The target is the YlqD protein from Bacillales.

Target sequence: MKILQTATVKQILTEKSKRKLLETYMERKTQLLKECEQLRFEARKIEKSKKFQQAGLTANFEKETDRRKEKIKLLEFQIEQLHMLPLGSELKEKEVQAVVEIGIGDTWDEVSANKTIIIEDGVVKEIR

Starting nanobody, numbered sequentially along the chain: QVQLVESGGGMVQPGGSLRLSCAASGFTISEYEMSWVRRAPGKGPEWVSSIIDERGTTLYADSVKGRFTISRDNAKNTLYLQMNSLKPEDTALYYCAKLSLSGGILSMDWGQGTQVTVSS

In silico complex, binder last:
Amino acid sequence: MKILQTATVKQILTEKSKRKLLETYMERKTQLLKECEQLRFEARKIEKSKKFQQAGLTANFEKETDRRKEKIKLLEFQIEQLHMLPLGSELKEKEVQAVVEIGIGDTWDEVSANKTIIIEDGVVKEIR
Amino acid sequence: QVQLVESGGGMVQPGGSLRLSCAASGFTISEYEMSWVRRAPGKGPEWVSSIIDERGTTLYADSVKGRFTISRDNAKNTLYLQMNSLKPEDTALYYCAKLSLSGGILSMDWGQGTQVTVSS
């Protein structure tokens, strides 16, 4: 007889997966820095066009720039955290549904226990 | 829904001790890496300590090693930070954070924080 149960998927932090995460965070940070420069450029362009006489325009650019600077600070923290994590860390990513076969004579606690699937660089390394 | 509620902050003299608590709901803390993070006045966030796996493996920032101890009580779904030999430099708003991967990217959920002030 087949039953459904939940299995937890965890990713192992390896040299390779750590580098990929760092590259992703650095790309995100670079994009946010470019957005800050674009906001600064747009603010200067409006200031020189004499339409700047309306007080709310400068405040909007400053607010949008500050939001991005806060995101950059968070990314810098995430990069620092990632550098400190030991290789072999197991980061929970998601849960999946597993089909488990049961039969007469099985130990119920063993067959009904939720499983953990450990992924290393795209490969199922361990199921426990 | 994920909730993290920090408590146990307060004012203390240098050399004193405090124990911070973080009550978690909406998830099981032993399934995730859990961290303490602090934000001092006028500064960005600083990582303090983590419990990284279900076996209870711990990590500490160099600035707190030997003085702080992270722990958890899985039955109460609560994370702790025992802070000893406190210094004025430890003055900050302390946050509890849940770490996971969302779409392959490190994701963090934070509480509102608890204030720790170390002064004479």
């Amino acid at each position: 007889m087949k039953i459904l149960q939940t299995a937890t998927v965890k990713q192992i932090l390896t040299e390779k997966s750590k580098r990929k995460l760092l590259e992703t965070y650095m790309e995100r940070k670079t994009q946010l820095l470019k957005e800050c420069e674009q906001l600064r450029f747009e603010a200067r362009k409006i200031e020189k066009s004499k339409k700047f006489q309306q007080a709310g325009l400068t405040a909007n650019f400053e607010k949008e720039t500050d939001r991005r600077k806060e995101k950059i600070k968070l990314l810098e923290f995430q990069i620092e955290q990632l550098h400190m994590l030991p290789l072999g860390s197991e980061l929970k990513e998601k849960e999946v549904q597993a089909v488990v076969e049961i039969g007469i004579g099985d130990t119920w606690d063993e067959v009904s226990a939720n499983k953990t699937i450990i992924i290393e660089d795209g490969v199922v390394k361990e199921i426990r | 829904q994920v909730q993290l509620v920090e408590s146990g902050g307060g004012m203390v003299q240098p050399g004193g001790s405090l124990r911070l608590s973080c009550a978690a709901s909406g998830f099981t803390i032993s399934e995730y890496e859990m961290s303490w993070v602090r934000r001092a006045p006028g500064k960005g966030p600083e990582w303090v300590s983590s419990i990284i796996d279900e076996r209870g493996t711990t990590l500490y920032a160099d600035s707190v090693k030997g003085r702080f101890t992270i722990s958890r009580d899985n039955a109460k779904n609560t994370l702790y930070l025992q802070m000893n030999s406190l210094k004025p430099e430890d003055t900050a708003l302390y946050y509890c954070a849940k770490l996971s991967l969302s779409g392959g990217i490190l994701s963090m959920d934070w509480g509102q924080g608890t204030q720790v002030t170390v002064s004479s």

All structures and outcomes here are computed predictions, with no experimental check behind them.

## Candidate 1: Ile105Thr

Predicted binding after Ile105Thr is on par with that of the starting design, which remains the parent. Ile105, in the binder's CDR3 loop, rests against Tyr25 on a target helix. The smaller threonine only grazes target Leu21, Thr24 and Tyr25, so the isoleucine's packing seems to contribute little.

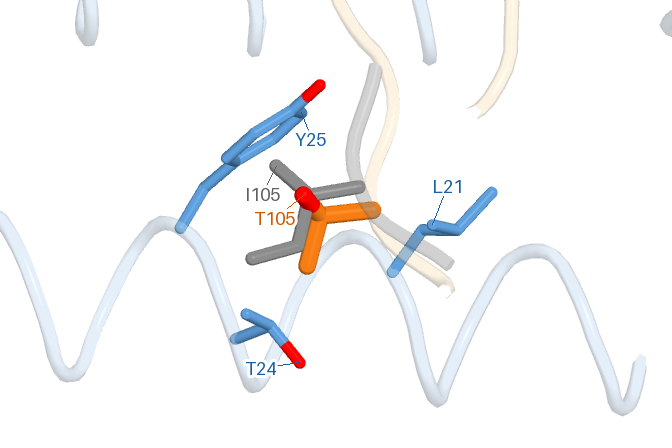
Ile105Thr beside target Leu21, Thr24 and Tyr25, with the old side chain gray, the new one orange and target residues blue. In every panel, a dashed line is a polar contact in that particular model; some don't hold up in repeat predictions, and the text doesn't count them.

## Candidate 2: Ile105Glu

In silico, Ile105Glu should raise affinity for the target. Glutamate still lies against target Tyr25, but also reaches Arg28, forming a salt bridge, and hydrogen-bonds to Gln78. Binder Leu106 meanwhile trades some of its contacts. Pairing an acid with the arginine probably explains the gain, and this candidate becomes the parent.

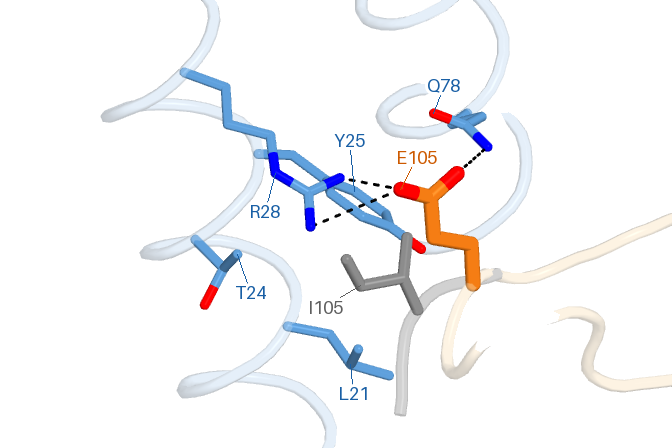
Ile105Glu with target Tyr25, Arg28 and Gln78.

## Candidate 3: Leu101Tyr

The Leu101Tyr mutation badly hurts predicted binding and is dropped. In the parent, CDR3 Leu101 nestles among target strand residues Gln11, Leu91 and Glu93, while its backbone hydrogen-bonds to that of Lys92. The tyrosine variant cannot be placed reliably on the target. Its ring may be too bulky to let the backbones meet.

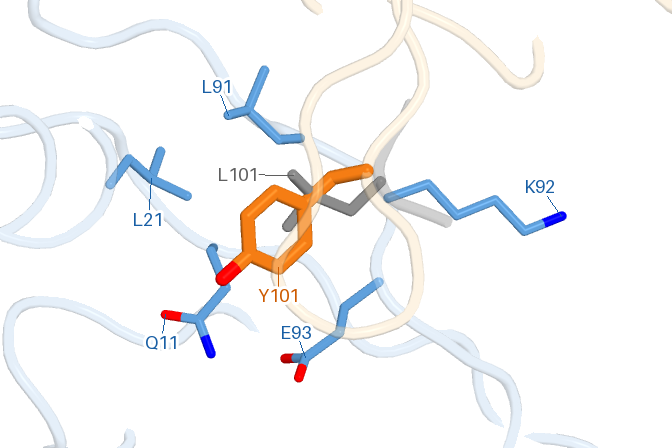
Leu101Tyr with target Gln11, Leu91, Lys92 and Glu93.

## Candidate 4: Ile52Val

The computed affinity of the Ile52Val variant comes out behind the parent's. Ile52, in CDR2, leans on target Glu90, whereas valine, one carbon smaller, hardly reaches Glu90 or Lys10. A salt bridge from binder Arg55 to target Glu126 also disappears. The extra reach appears useful, and isoleucine stays.

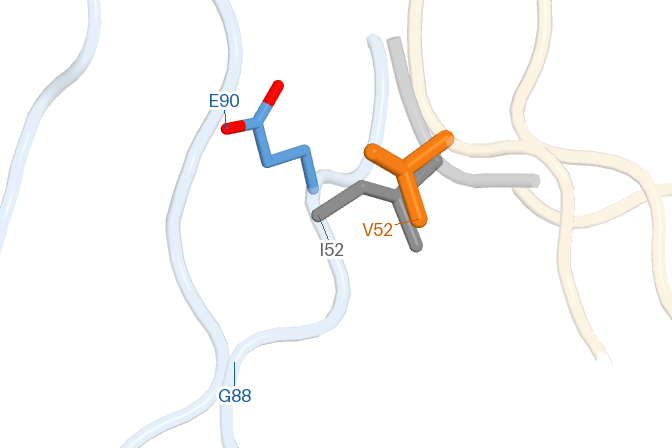
Ile52Val beside target Gly88 and Glu90.

## Candidate 5: Leu106His

Modelled binding after Leu106His is far worse than the parent's, so leucine is retained. This CDR3 side chain sits against target Gln81, Leu82, Leu85 and Leu91, with its backbone hydrogen-bonded to Tyr25. Histidine yields no dependable pose. A polar ring is probably a poor match for a patch made largely of leucines.

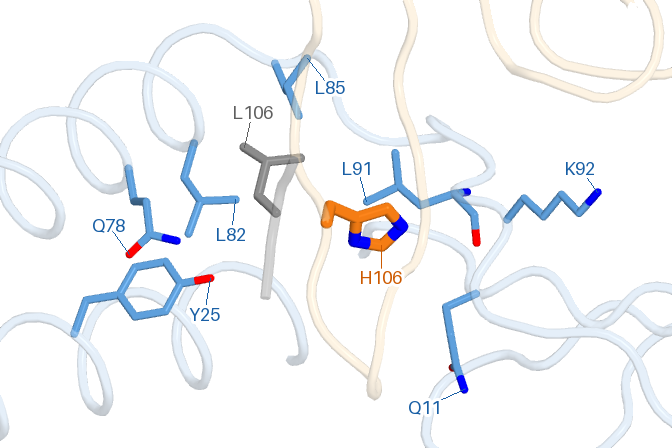
Leu106His, overlaid on the parent's pose, among target Tyr25, Leu82, Leu85 and Leu91.

## Candidate 6: Leu101Lys

Leu101Lys is expected to lower affinity sharply and is set aside. The binder's snug fit against target Gln11, Leu91 and Glu93 gives way to an uncertain placement. Lysine might look like a partner for Glu93, but together with the tyrosine result, this suggests that the site prefers a compact, nonpolar side chain.

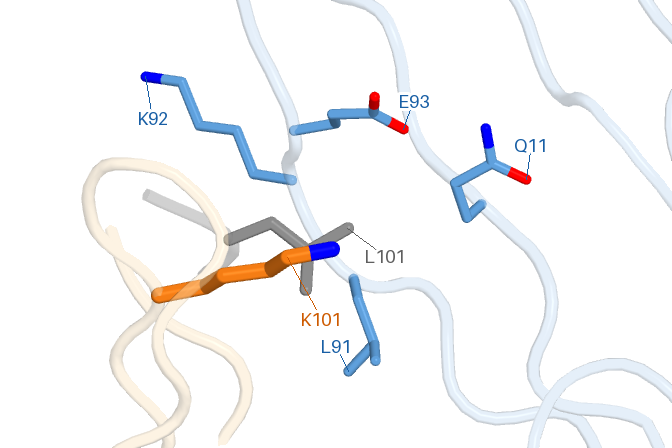
Leu101Lys with target Gln11, Leu91, Lys92 and Glu93.

## Candidate 7: Tyr32Trp + Leu59Gln

The Tyr32Trp + Leu59Gln pair hurts predicted binding, and neither mutation is kept. In CDR1, tryptophan lies against target Lys92 just as tyrosine does. In CDR2, Leu59 packs against target Pro86, while glutamine only brushes Pro86 and Leu87. Either the larger ring or the looser contact could be responsible.

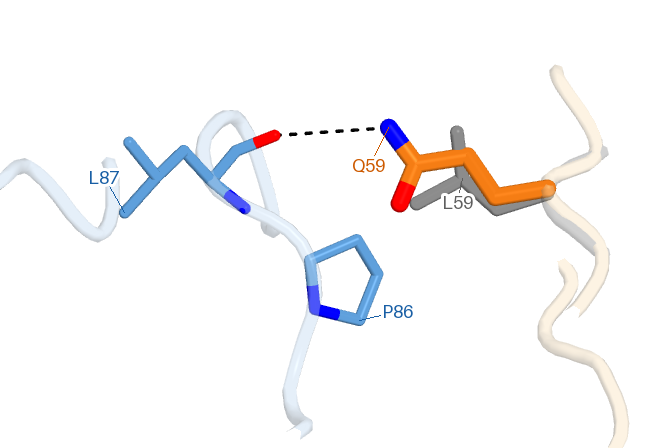
Leu59Gln near target Pro86 and Leu87, with the parent overlaid on the new pose.

## Candidate 8: Glu31Ile

Set against the parent, the Glu31Ile variant comes out about even in predicted affinity. Glu31, in CDR1, forms a salt bridge with target Lys92 but also sits near the like-charged Glu95. Isoleucine removes both attraction and repulsion, and its backbone hydrogen-bonds to target Lys10. These effects plausibly cancel, and the parent is unchanged.

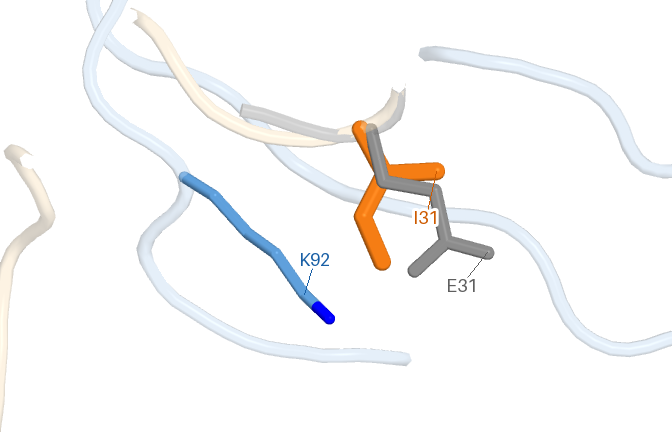
Glu31Ile beside target Lys92.

## Candidate 9: Glu105Gly

Predicted binding after Glu105Gly is much weaker than the parent's. Glycine gives up the salt bridge to target Arg28 and the hydrogen bond to Gln78, and scarcely meets Leu21 or Tyr25. The binder shifts, and its Glu33 loses hold of target Ser89 and Glu90. Glu105 stays, apparently helping to anchor the whole pose.

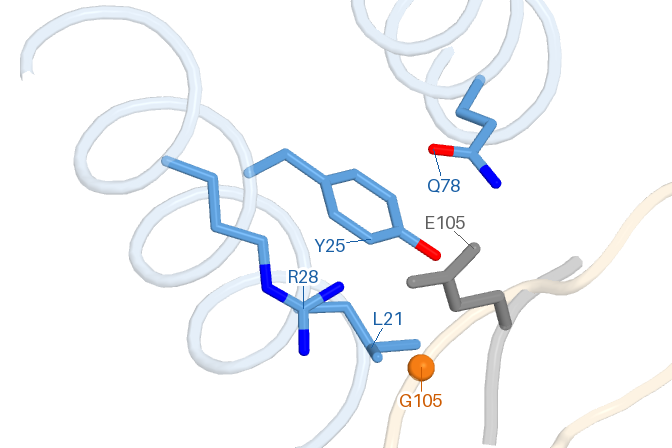
Glu105Gly with target Leu21, Tyr25, Arg28 and Gln78.

## Candidate 10: Gly104Ala + Glu105Arg

In silico, Gly104Ala + Glu105Arg should greatly lower affinity, and the pair is discarded. No trustworthy complex emerges. Arginine would put a positive charge beside target Arg28 in place of a salt bridge. Alanine could also crowd or strain CDR3 where Gly104 skims target Leu21, Tyr25 and Glu93, so the cause is unresolved.

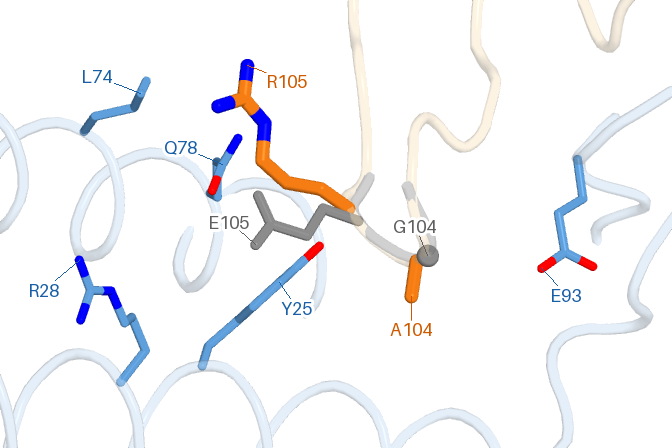
Gly104Ala + Glu105Arg with target Tyr25, Arg28, Gln78 and Glu93.

## Candidate 11: Glu33Phe + Leu99Arg

The Glu33Phe + Leu99Arg combination severely hurts modelled binding and leaves the pose undetermined. In the parent, CDR1 Glu33 hydrogen-bonds to target Ser89 and the Glu90 backbone, while CDR3 Leu99 covers target Leu85 and Leu91. Phenylalanine cannot make those bonds, and arginine brings charge to a nonpolar surface. Either could be costly, and neither is kept.

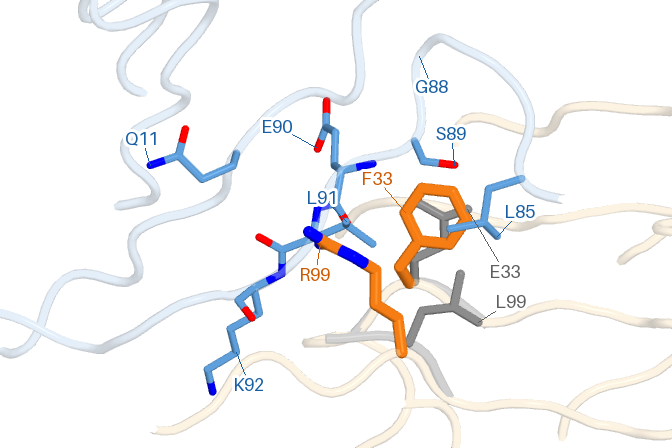
Glu33Phe + Leu99Arg, overlaid on the parent's pose, with target Leu85, Ser89, Glu90 and Leu91.

## Candidate 12: Glu33Asp

The predicted affinity of the Glu33Asp variant falls far behind that of the parent, which stands. Aspartate keeps the charge but loses the hydrogen bonds to target Ser89 and Glu90, making only glancing contact. Binder Val37, Pro45 and Ile52 lose packing too. In this pose, an acid at position 33 seems to need glutamate's length.

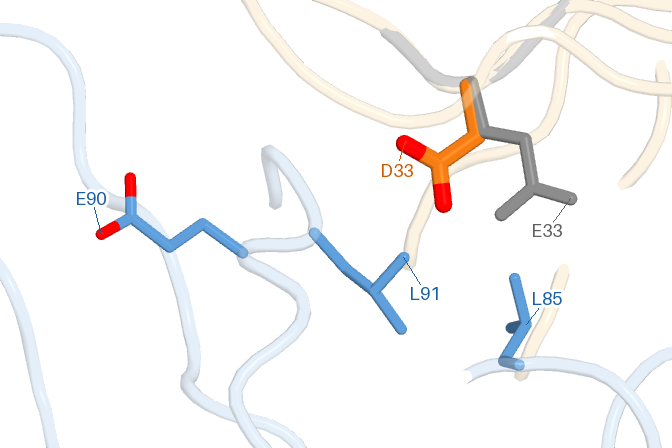
Glu33Asp near target Leu85, Glu90 and Leu91, with the parent overlaid on the new pose.

## Candidate 13: Glu54Gln + Gly104Tyr

Computed binding after Glu54Gln + Gly104Tyr is far worse than the parent's, and both mutations are dropped. Glu54, in CDR2, forms salt bridges with target Lys10 and Arg128, which neutral glutamine cannot replace. Tyrosine adds a large ring where CDR3 passes close to the target. The variant has no reliable placement, and the two effects cannot be separated.

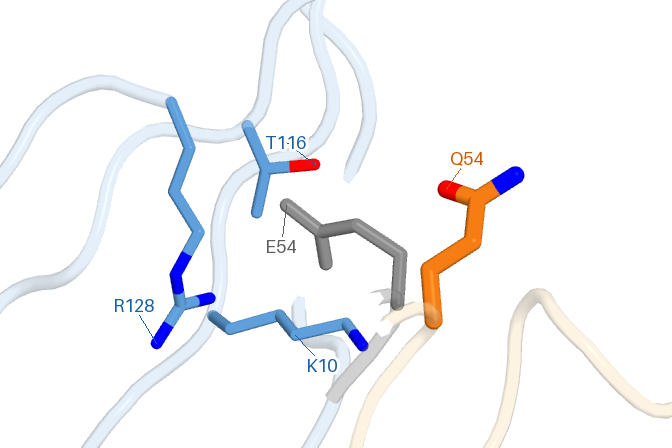
Glu54Gln with target Lys10, Thr116 and Arg128.

## Candidate 14: Leu59Glu

Leu59Glu is predicted to raise affinity, and this candidate becomes the parent. Leucine's packing against target Pro86 is lost, and glutamate finds no lasting partner on the target. The contacts therefore do not explain the gain.

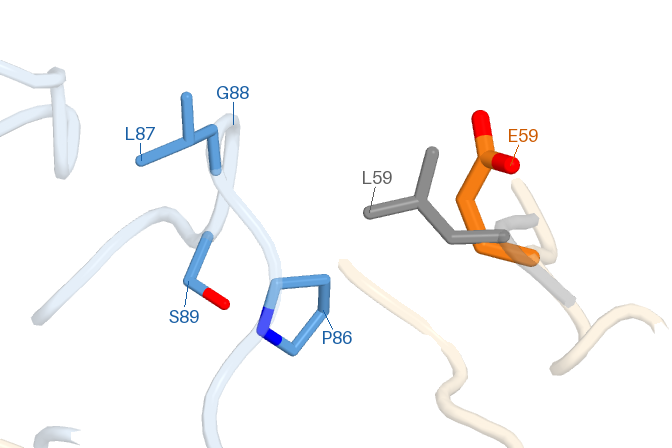
Leu59Glu near target Pro86, Leu87, Gly88 and Ser89.

## Candidate 15: Glu33Ile + Met108Asn

The Glu33Ile + Met108Asn pair helps predicted binding, and both mutations pass into the new parent. Binder position 33 exchanges its hydrogen bonds to target Ser89 and Glu90 for nonpolar contact with Leu85. Position 108, in CDR3, does the reverse: methionine packs against target Gln81 and Met84, whereas asparagine hydrogen-bonds to Gln81.

The binder also settles differently. Its framework Val37 moves from target Met84 to Phe77, its Arg39 gains a salt bridge to target Glu70, and its Tyr32 hydrogen-bonds to target Lys92. The benefit may come from this rearrangement as a whole.

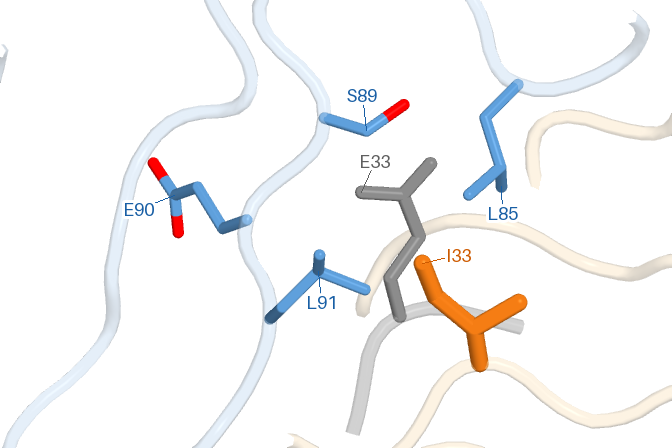
Glu33Ile with target Leu85, Ser89, Glu90 and Leu91.

## Candidate 16: Asn108Met

The modelled affinity of the Asn108Met variant comes out far behind the parent's. Methionine lies against target Phe77 and Gln81 but loses the hydrogen bond to Gln81. Binder Pro45 also lets go of target Lys73, and binder Trp47 of target Glu80. This reversal isolates position 108: with Ile33 present, asparagine matters greatly, perhaps because its hydrogen bond steadies the pose. Asn108 stays.

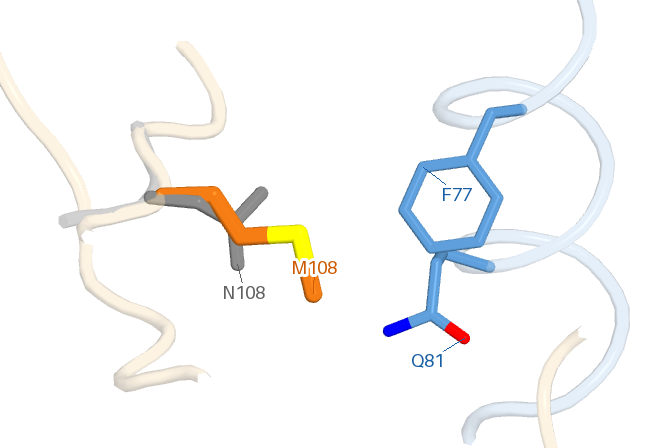
Asn108Met beside target Phe77 and Gln81.

## Candidate 17: Ser35Gln

Predicted binding after Ser35Gln roughly matches that of the parent, which is retained. Ser35, in CDR1, has only faint contact with target Met84. The longer glutamine hydrogen-bonds to target Gln81, but binder Leu99 loses its packing there, and binder Glu31 approaches the like-charged target Glu95. These costs may offset the new bond.

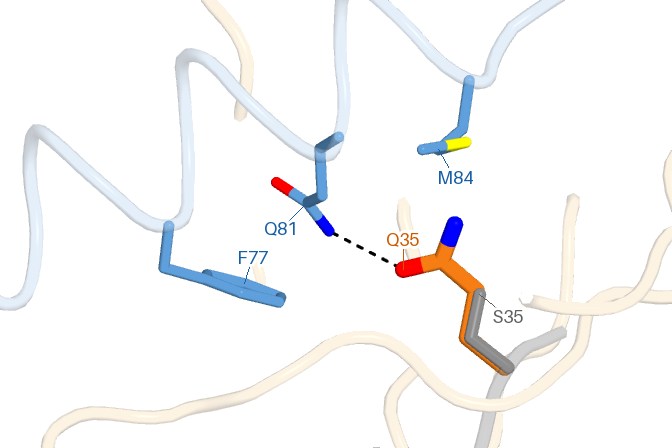
Ser35Gln with target Phe77, Gln81 and Met84.

## Candidate 18: Leu99Asn + Leu106Phe

In silico, Leu99Asn + Leu106Phe should lower affinity steeply, so the parent stands. Binder Asn99 hydrogen-bonds to target Gln81 but no longer covers Leu85 and Leu91, which binder Phe106 now reaches. Elsewhere, the salt bridge from binder Arg39 to target Glu70 breaks, and binder Pro45 and Glu105 lose packing. Lost nonpolar surface at 99, added bulk at 106, or both may unseat the binder.

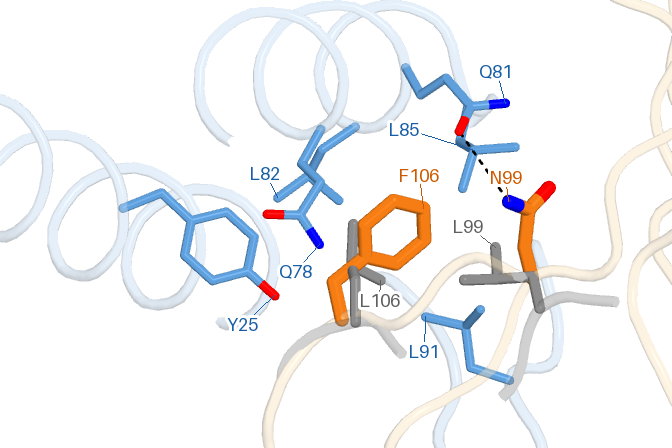
Leu99Asn + Leu106Phe among target Tyr25, Gln81, Leu82, Leu85 and Leu91.

## What the predictions favor

The best design overall is candidate 15, which carries Glu33Ile + Leu59Glu + Ile105Glu + Met108Asn and is predicted to bind far better than the start.

Final sequence: QVQLVESGGGMVQPGGSLRLSCAASGFTISEYIMSWVRRAPGKGPEWVSSIIDERGTTEYADSVKGRFTISRDNAKNTLYLQMNSLKPEDTALYYCAKLSLSGGELSNDWGQGTQVTVSS

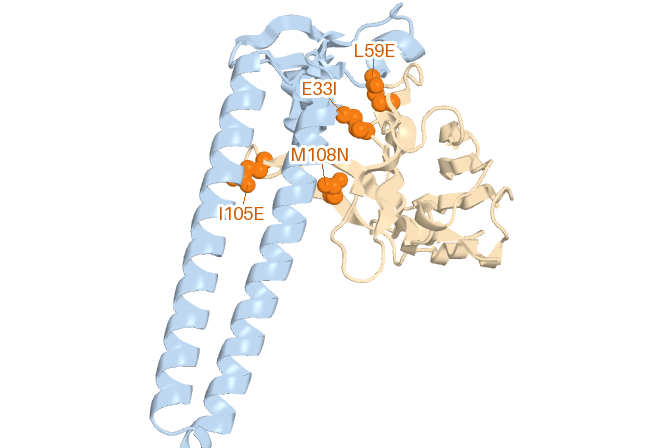
The final complex, with the target pale blue, the binder pale orange and side chains that differ from the start as orange spheres.

The predictions favor leucines at binder positions 99, 101 and 106, covering the target surface around Tyr25, Leu82, Leu85 and Leu91, with backbone hydrogen bonds from 101 and 106. Around this core they favor specific polar partners: glutamate at 105 for target Arg28, and asparagine at 108 for target Gln81, alongside isoleucine at 33 on target Leu85.

In CDR2, isoleucine is preferred to valine at 52, and glutamate to leucine at 59, the latter for no evident structural reason. The binder's framework Val37, Pro45, Trp47 and Trp110 cover the target helix bearing Phe77 and Met84, although no candidate tests them. Binder positions 31 and 35 each tolerate the one substitution tried.

The changes to avoid are tyrosine or lysine at 101, histidine at 106, glycine at 105, aspartate at 33, and methionine at 108 once Ile33 is present. Polar residues at 99, larger residues at 104, arginine at 105 and phenylalanine at 106 also look unfavorable, though that evidence comes only from paired mutations.